# A minibinder for ribosome-binding factor A

The target, ribosome-binding factor A from Saprospirales: MESKRQKQVGELIRRNMGIVLQQEGGYIYGTDPLVTVTTVKMSPDMSQAKIYLSVYNIDDKQNVILEIDQQLTRLRQSLAHRVKRHVRRIPEISFYLDDTLDEMYRLNALFNRIGSEEEE

The starting minibinder: SSKRKKRVLRRLRRKFRKEMPKYVKEWKALYKEFKAYRKLLEAAESDGDDDDDDAVEEALEKIQDKVAEAKQDQQDFIYDVLDEIRDALSQ

The binder meets the target with two helices. The first runs along the target helix bearing Met104, Tyr105 and Phe111 and reaches the loops around Asp32 and Asn57. The second crosses the target's Arg14, Arg15 and Ile19, passes Thr36 and Asp98, and returns to Phe111.

Every structure and every effect on binding described here comes from computation, not experiment. Each round mutates the working design, meaning the best so far, and is compared with it.

## The second helix, from target Phe111 to Thr36

Is predicted binding increased, decreased or unchanged by p.Val81Leu?

Essentially unchanged, so the mutation is not kept. The binder's Val81 rests against target Phe111, and the longer leucine does the same. Either aliphatic side chain seems to suit the ring.

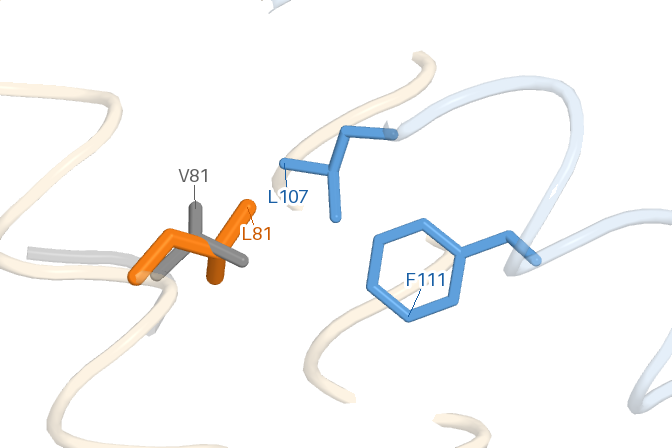
The p.Val81Leu site with target Leu107 and Phe111, showing the old side chain in gray, the new in orange and target residues in blue. The close-ups each come from a single predicted structure, whose polar contacts are dashed; the discussion ignores those that don't recur across predictions.

What is the verdict on p.Lys71Phe with p.Ile85Leu: a help, a hindrance or neither?

Neither, by prediction, and both are set aside. Binder position 71 trades a salt bridge to target Asp98 for packing against Thr38, Ser54, Asp98 and Thr100. Position 85 leaves target Phe111 and only grazes Leu110. Gains and losses may cancel, but this round cannot separate them.

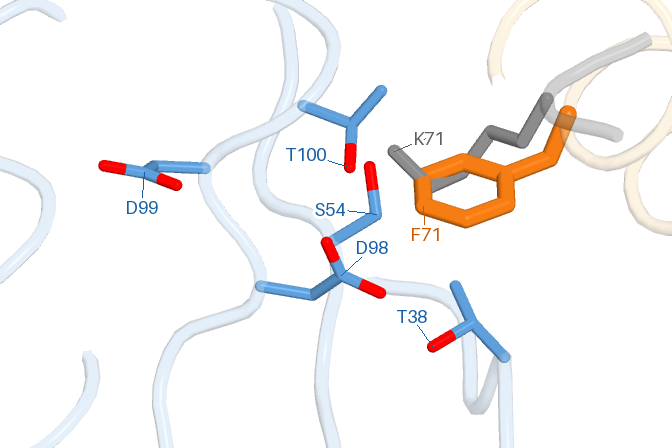
The p.Lys71Phe site with target Thr38, Ser54, Asp98 and Thr100.

Is p.Gln64Ala likely to make the binder stickier?

No, it is predicted to be less sticky, so Gln64 stays. The glutamine lies against target Thr36, a contact that alanine loses. A backbone hydrogen bond to target Arg14 appears and several distant contacts shift, but these apparently do not make up for the missing side chain.

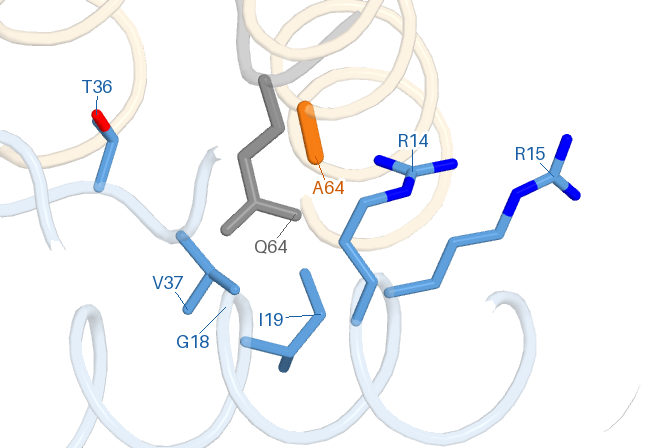
The p.Gln64Ala site with target Arg14, Thr36 and Val37.

## The target's loops and the Met104 patch

If we make p.Arg38Glu, do we lose affinity?

Yes, predicted affinity falls sharply, and the mutation is dropped. Arg38, on the binder's first helix, only brushes target Gln22 and Thr31, and the mutant cannot be placed on the target with confidence. A negative charge near target Asp32 might be unfavorable, but such light contacts do not explain so large a loss.

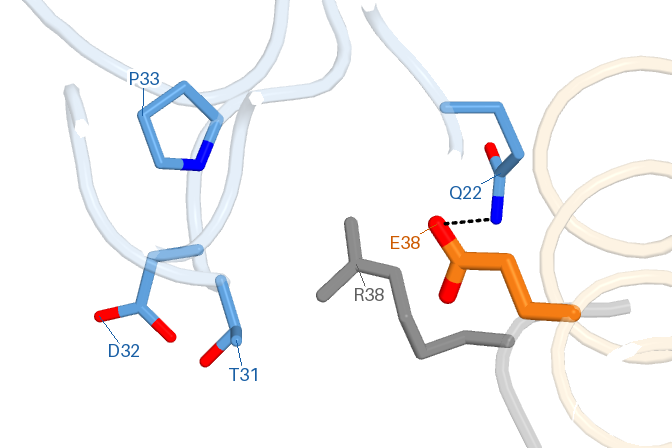
The p.Arg38Glu site with target Gln22, Thr31, Asp32 and Pro33.

Is p.Lys71Asn an upgrade over the working design?

Yes, it is a predicted upgrade and is carried forward. Asparagine replaces the salt bridge to target Asp98 with a hydrogen bond and settles against Thr38, while the binder's Gln75 gains a hydrogen bond to target Thr100. A compact polar group may fit here better than a long lysine or the phenylalanine tried earlier in a pair.

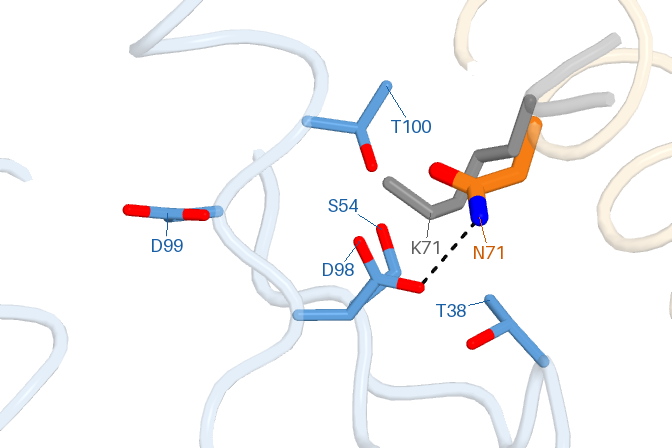
The p.Lys71Asn site with target Thr38, Asp98 and Thr100.

Suppose I am choosing a variant to order: does p.Leu30Gln with p.Gln74Tyr bind better or worse?

Worse; modelled binding drops, and neither is kept. Binder position 30 loses its faint touch on target Leu34, while Tyr74 meets target Met104 as glutamine does. The binder's Tyr23 and Met20 lose contact with target Met104 and Tyr105, respectively. The new ring may crowd this patch, though either mutation could be responsible.

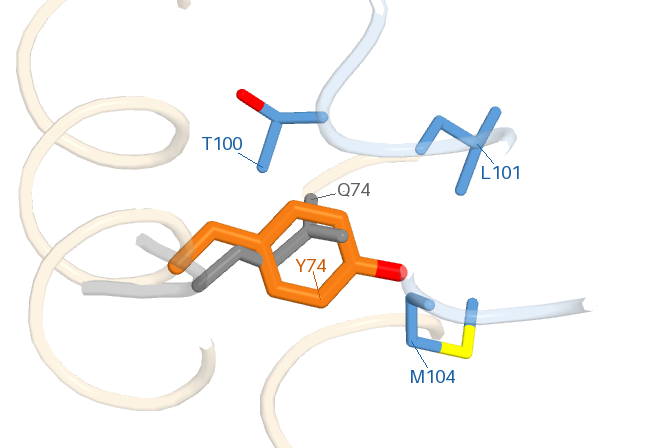
The p.Gln74Tyr site with target Thr100, Leu101 and Met104.

## Around target Gln22 and Leu34

Does p.Phe34Leu increase predicted binding, decrease it or leave it unchanged?

It leaves it about unchanged, and the binder keeps Phe34. Leucine holds on to target Gln22 and Leu34 but lets go of Pro33, and contacts elsewhere come and go. A smaller hydrophobic side chain appears to do most of the ring's job.

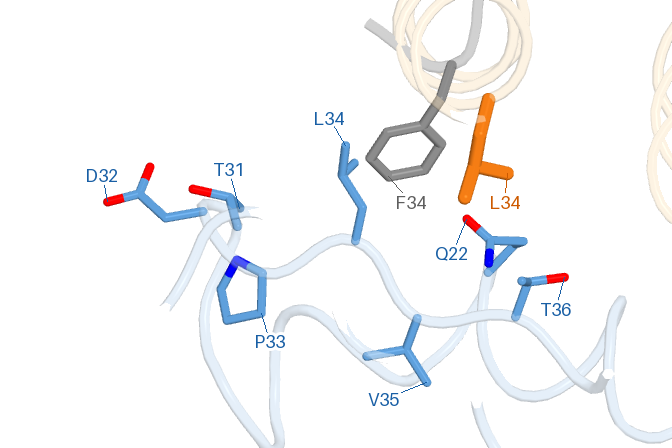
The p.Phe34Leu site with target Gln22, Pro33 and Leu34.

Would you call p.Leu60Ile a help, a hindrance or neither?

Neither, really, in the prediction, so the working design stands. On the binder's second helix, both isomers lean on target Ile19 and Gln22. Moving the branch point brings no new target residue within reach.

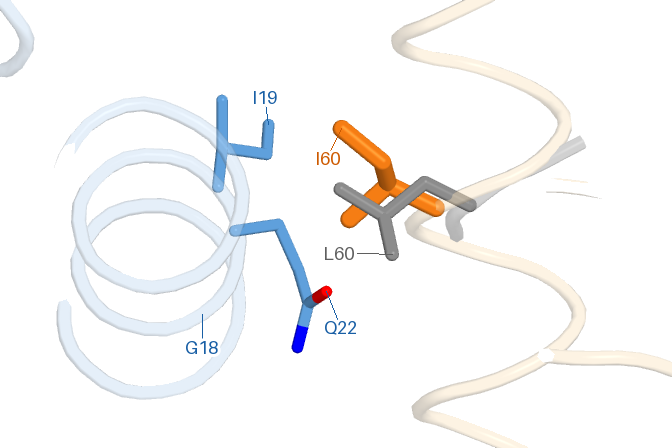
The p.Leu60Ile site with target Gly18, Ile19 and Gln22.

Should we expect a stickier binder from p.Tyr31Arg?

No, it is predicted to be far less sticky and is discarded. The binder's Tyr31 nestles among target Asp32, Leu34, Tyr56 and Asn57, hydrogen bonding to Asn57 and the backbone of Asp32. Arginine retains only a glancing contact with Asn57. Its flexible, charged chain presumably cannot replace a flat ring that fills the space and positions a hydroxyl.

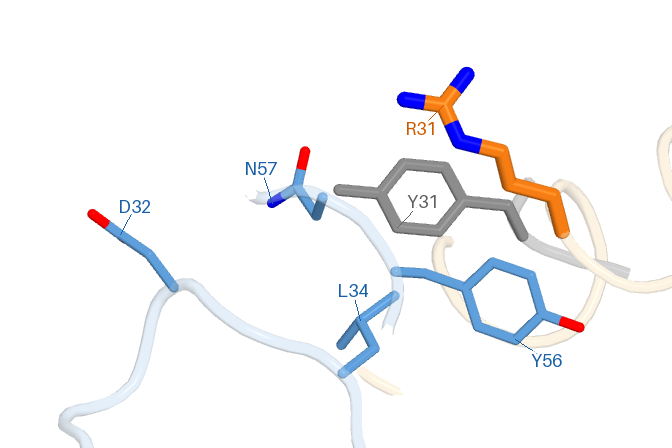
The p.Tyr31Arg site with target Asp32, Leu34, Tyr56 and Asn57.

Does p.Leu41Val cost any affinity?

No, computed affinity holds about level, though without a gain Leu41 stays. This binder residue skims target Gln22, and the shorter valine has no lasting target contact. The position seems too peripheral for the difference to matter.

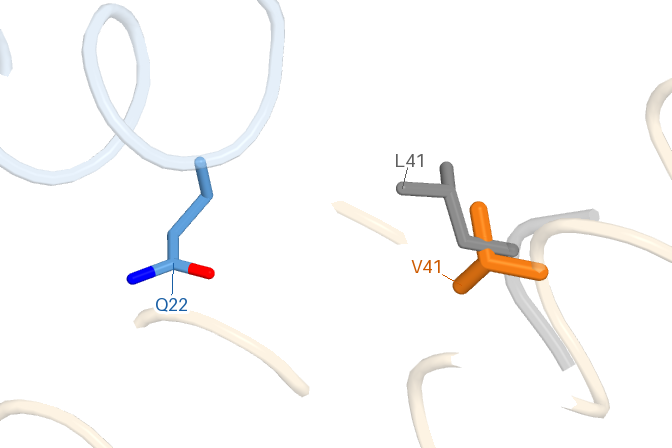
The p.Leu41Val site with target Gln22.

## Along the binder's first helix

Is p.Arg17Gln with p.Phe77Val an upgrade for binding?

Yes, the pair is a predicted upgrade, and both join the working design. The binder's Arg17 hardly reaches target Asn112 at this stage, whereas Gln17 hydrogen bonds to both Asn108 and Asn112. Amides pair well because each can donate and accept. That is a plausible cause, since neither residue at binder position 77 has a stable target contact, but the mutations are not tested separately.

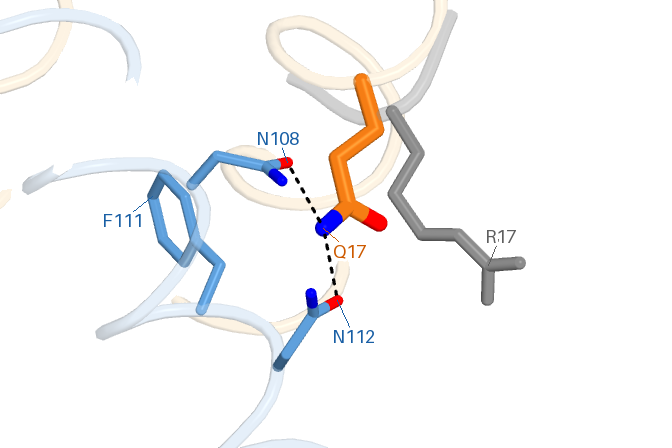
The p.Arg17Gln site with target Asn108, Phe111 and Asn112.

If I order the p.Glu42Met variant, should I expect better or worse binding?

Neither; predicted binding is about the same, and Glu42 remains. Charged or hydrophobic, this binder side chain only grazes target Thr31, which suggests it lies at the rim of the site.

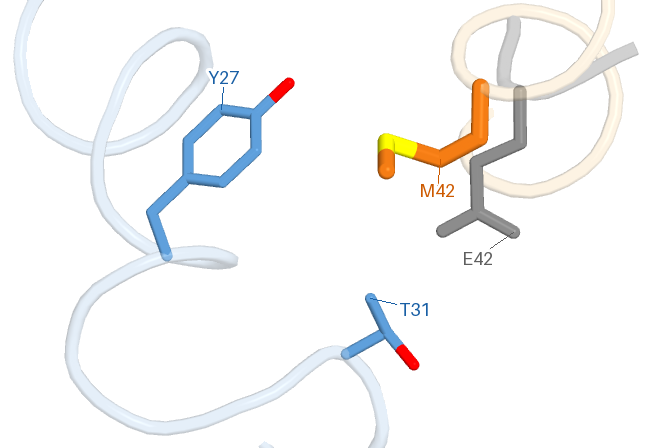
The p.Glu42Met site with target Tyr27 and Thr31.

How would you classify modelled binding after p.Val24Ile: increased, decreased or unchanged?

Roughly unchanged, so the binder keeps Val24. Valine sits against target Tyr105, and isoleucine reaches Met104 as well. The added contact may bring little because other binder residues already cover that methionine.

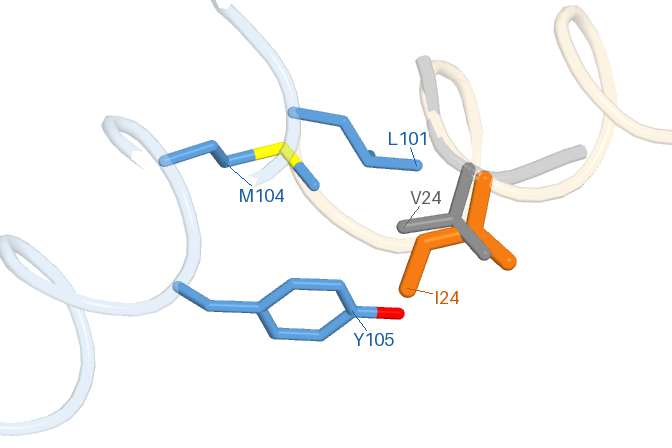
The p.Val24Ile site with target Leu101, Met104 and Tyr105.

## Around target Ile19

What is your verdict on p.Glu57Asp: help, hindrance or neither?

A predicted hindrance, and it is not adopted. The binder's Glu57 makes a backbone hydrogen bond to target Gln22 in the working design, and a salt bridge to Arg82 in the starting model. Aspartate makes neither, scarcely touching target Ile19 and Arg82, and binder Asp65 ends up near the like-charged target Glu11. The shorter side chain may let the binder settle less favorably.

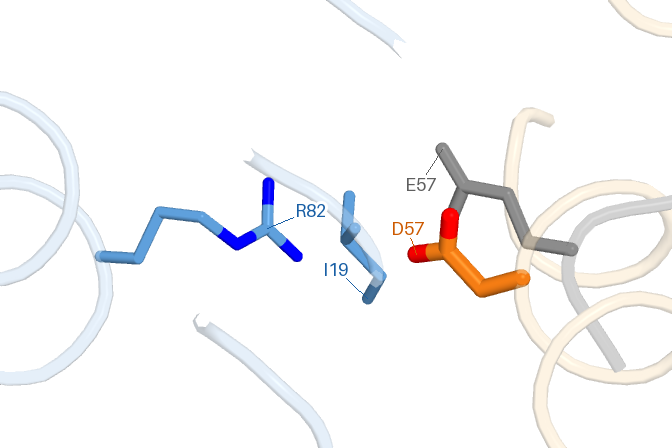
The p.Glu57Asp site with target Ile19 and Arg82, with the old binder laid onto the new pose.

Is p.Leu60Phe likely to make the binder stickier toward the target?

Yes, it is predicted to be stickier and enters the working design. The binder's Leu60 by now only brushes target Gln22, while phenylalanine spreads across Gly18, Ile19, Gln22 and Thr36. Glycine has no side chain, so it probably leaves a hollow that a broad ring fills better than leucine or isoleucine.

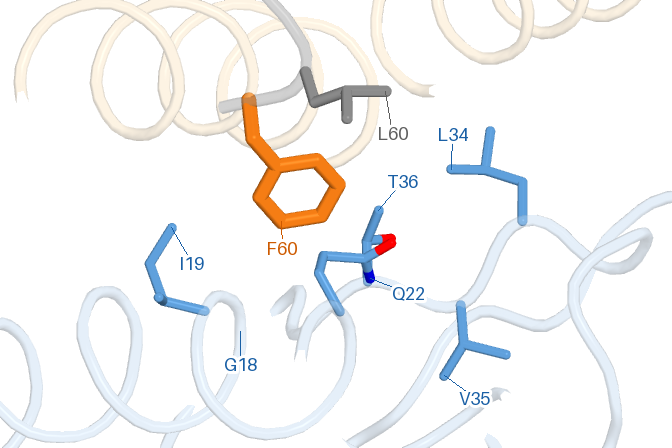
The p.Leu60Phe site with target Gly18, Ile19, Gln22 and Thr36.

## Beside target Phe111 and Tyr56

With p.Phe16Val, do we lose affinity?

Yes, computed affinity falls, so the binder keeps Phe16. Both side chains touch target Met104, Leu107, Asn108 and Phe111, but the small valine probably covers them less fully and is less suited to a helix. The neighboring binder Gln17 also loses its hydrogen bond to target Asn108.

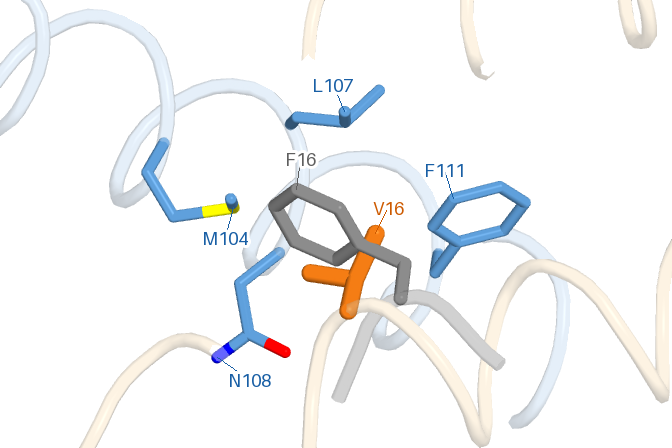
The p.Phe16Val site with target Met104, Leu107, Asn108 and Phe111.

Is p.Lys28Ile an upgrade on the working design?

No, the prediction is a sideways move, and Lys28 stays. Either binder side chain makes only marginal contact with target Tyr56, so the added hydrophobic surface seems to find little to rest on.

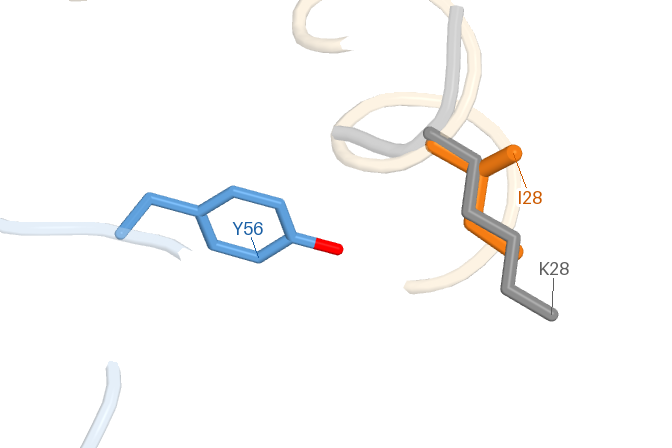
The p.Lys28Ile site with target Tyr56.

## The interface as a whole

Which design comes out best?

The one carrying p.Arg17Gln, p.Leu60Phe, p.Lys71Asn and p.Phe77Val. It is predicted to bind far better than the starting design, and its interface is modelled with confidence.

Its sequence: SSKRKKRVLRRLRRKFQKEMPKYVKEWKALYKEFKAYRKLLEAAESDGDDDDDDAVEEAFEKIQDKVAEANQDQQDVIYDVLDEIRDALSQ

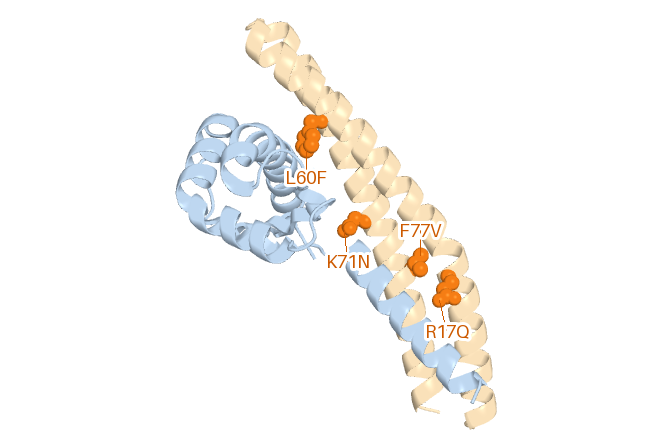
The final complex, with the target in pale blue, the binder in pale orange and side chains that differ from the start as orange spheres.

What does this target want from a binder?

The predictions favor aromatic anchors: binder Phe16 on the target's Met104 to Phe111 patch, Tyr31 among target Asp32, Leu34, Tyr56 and Asn57, and Phe60 over target Gly18 and Ile19. Around these they favor amides, with binder Asn71 at target Asp98, Gln64 at target Thr36 and probably Gln17 at target Asn108 and Asn112, although Gln17 is only seen together with Val77. At binder position 57, glutamate is preferred to aspartate.

Conservative hydrophobic swaps at binder positions 24, 34 and 81 make little predicted difference, as do the rim mutations at 28, 41 and 42. The predictions argue against shrinking the binder's Phe16, Glu57 or Gln64 and against combining Gln30 with Tyr74. Above all, they disfavor arginine in place of Tyr31 and glutamate in place of Arg38.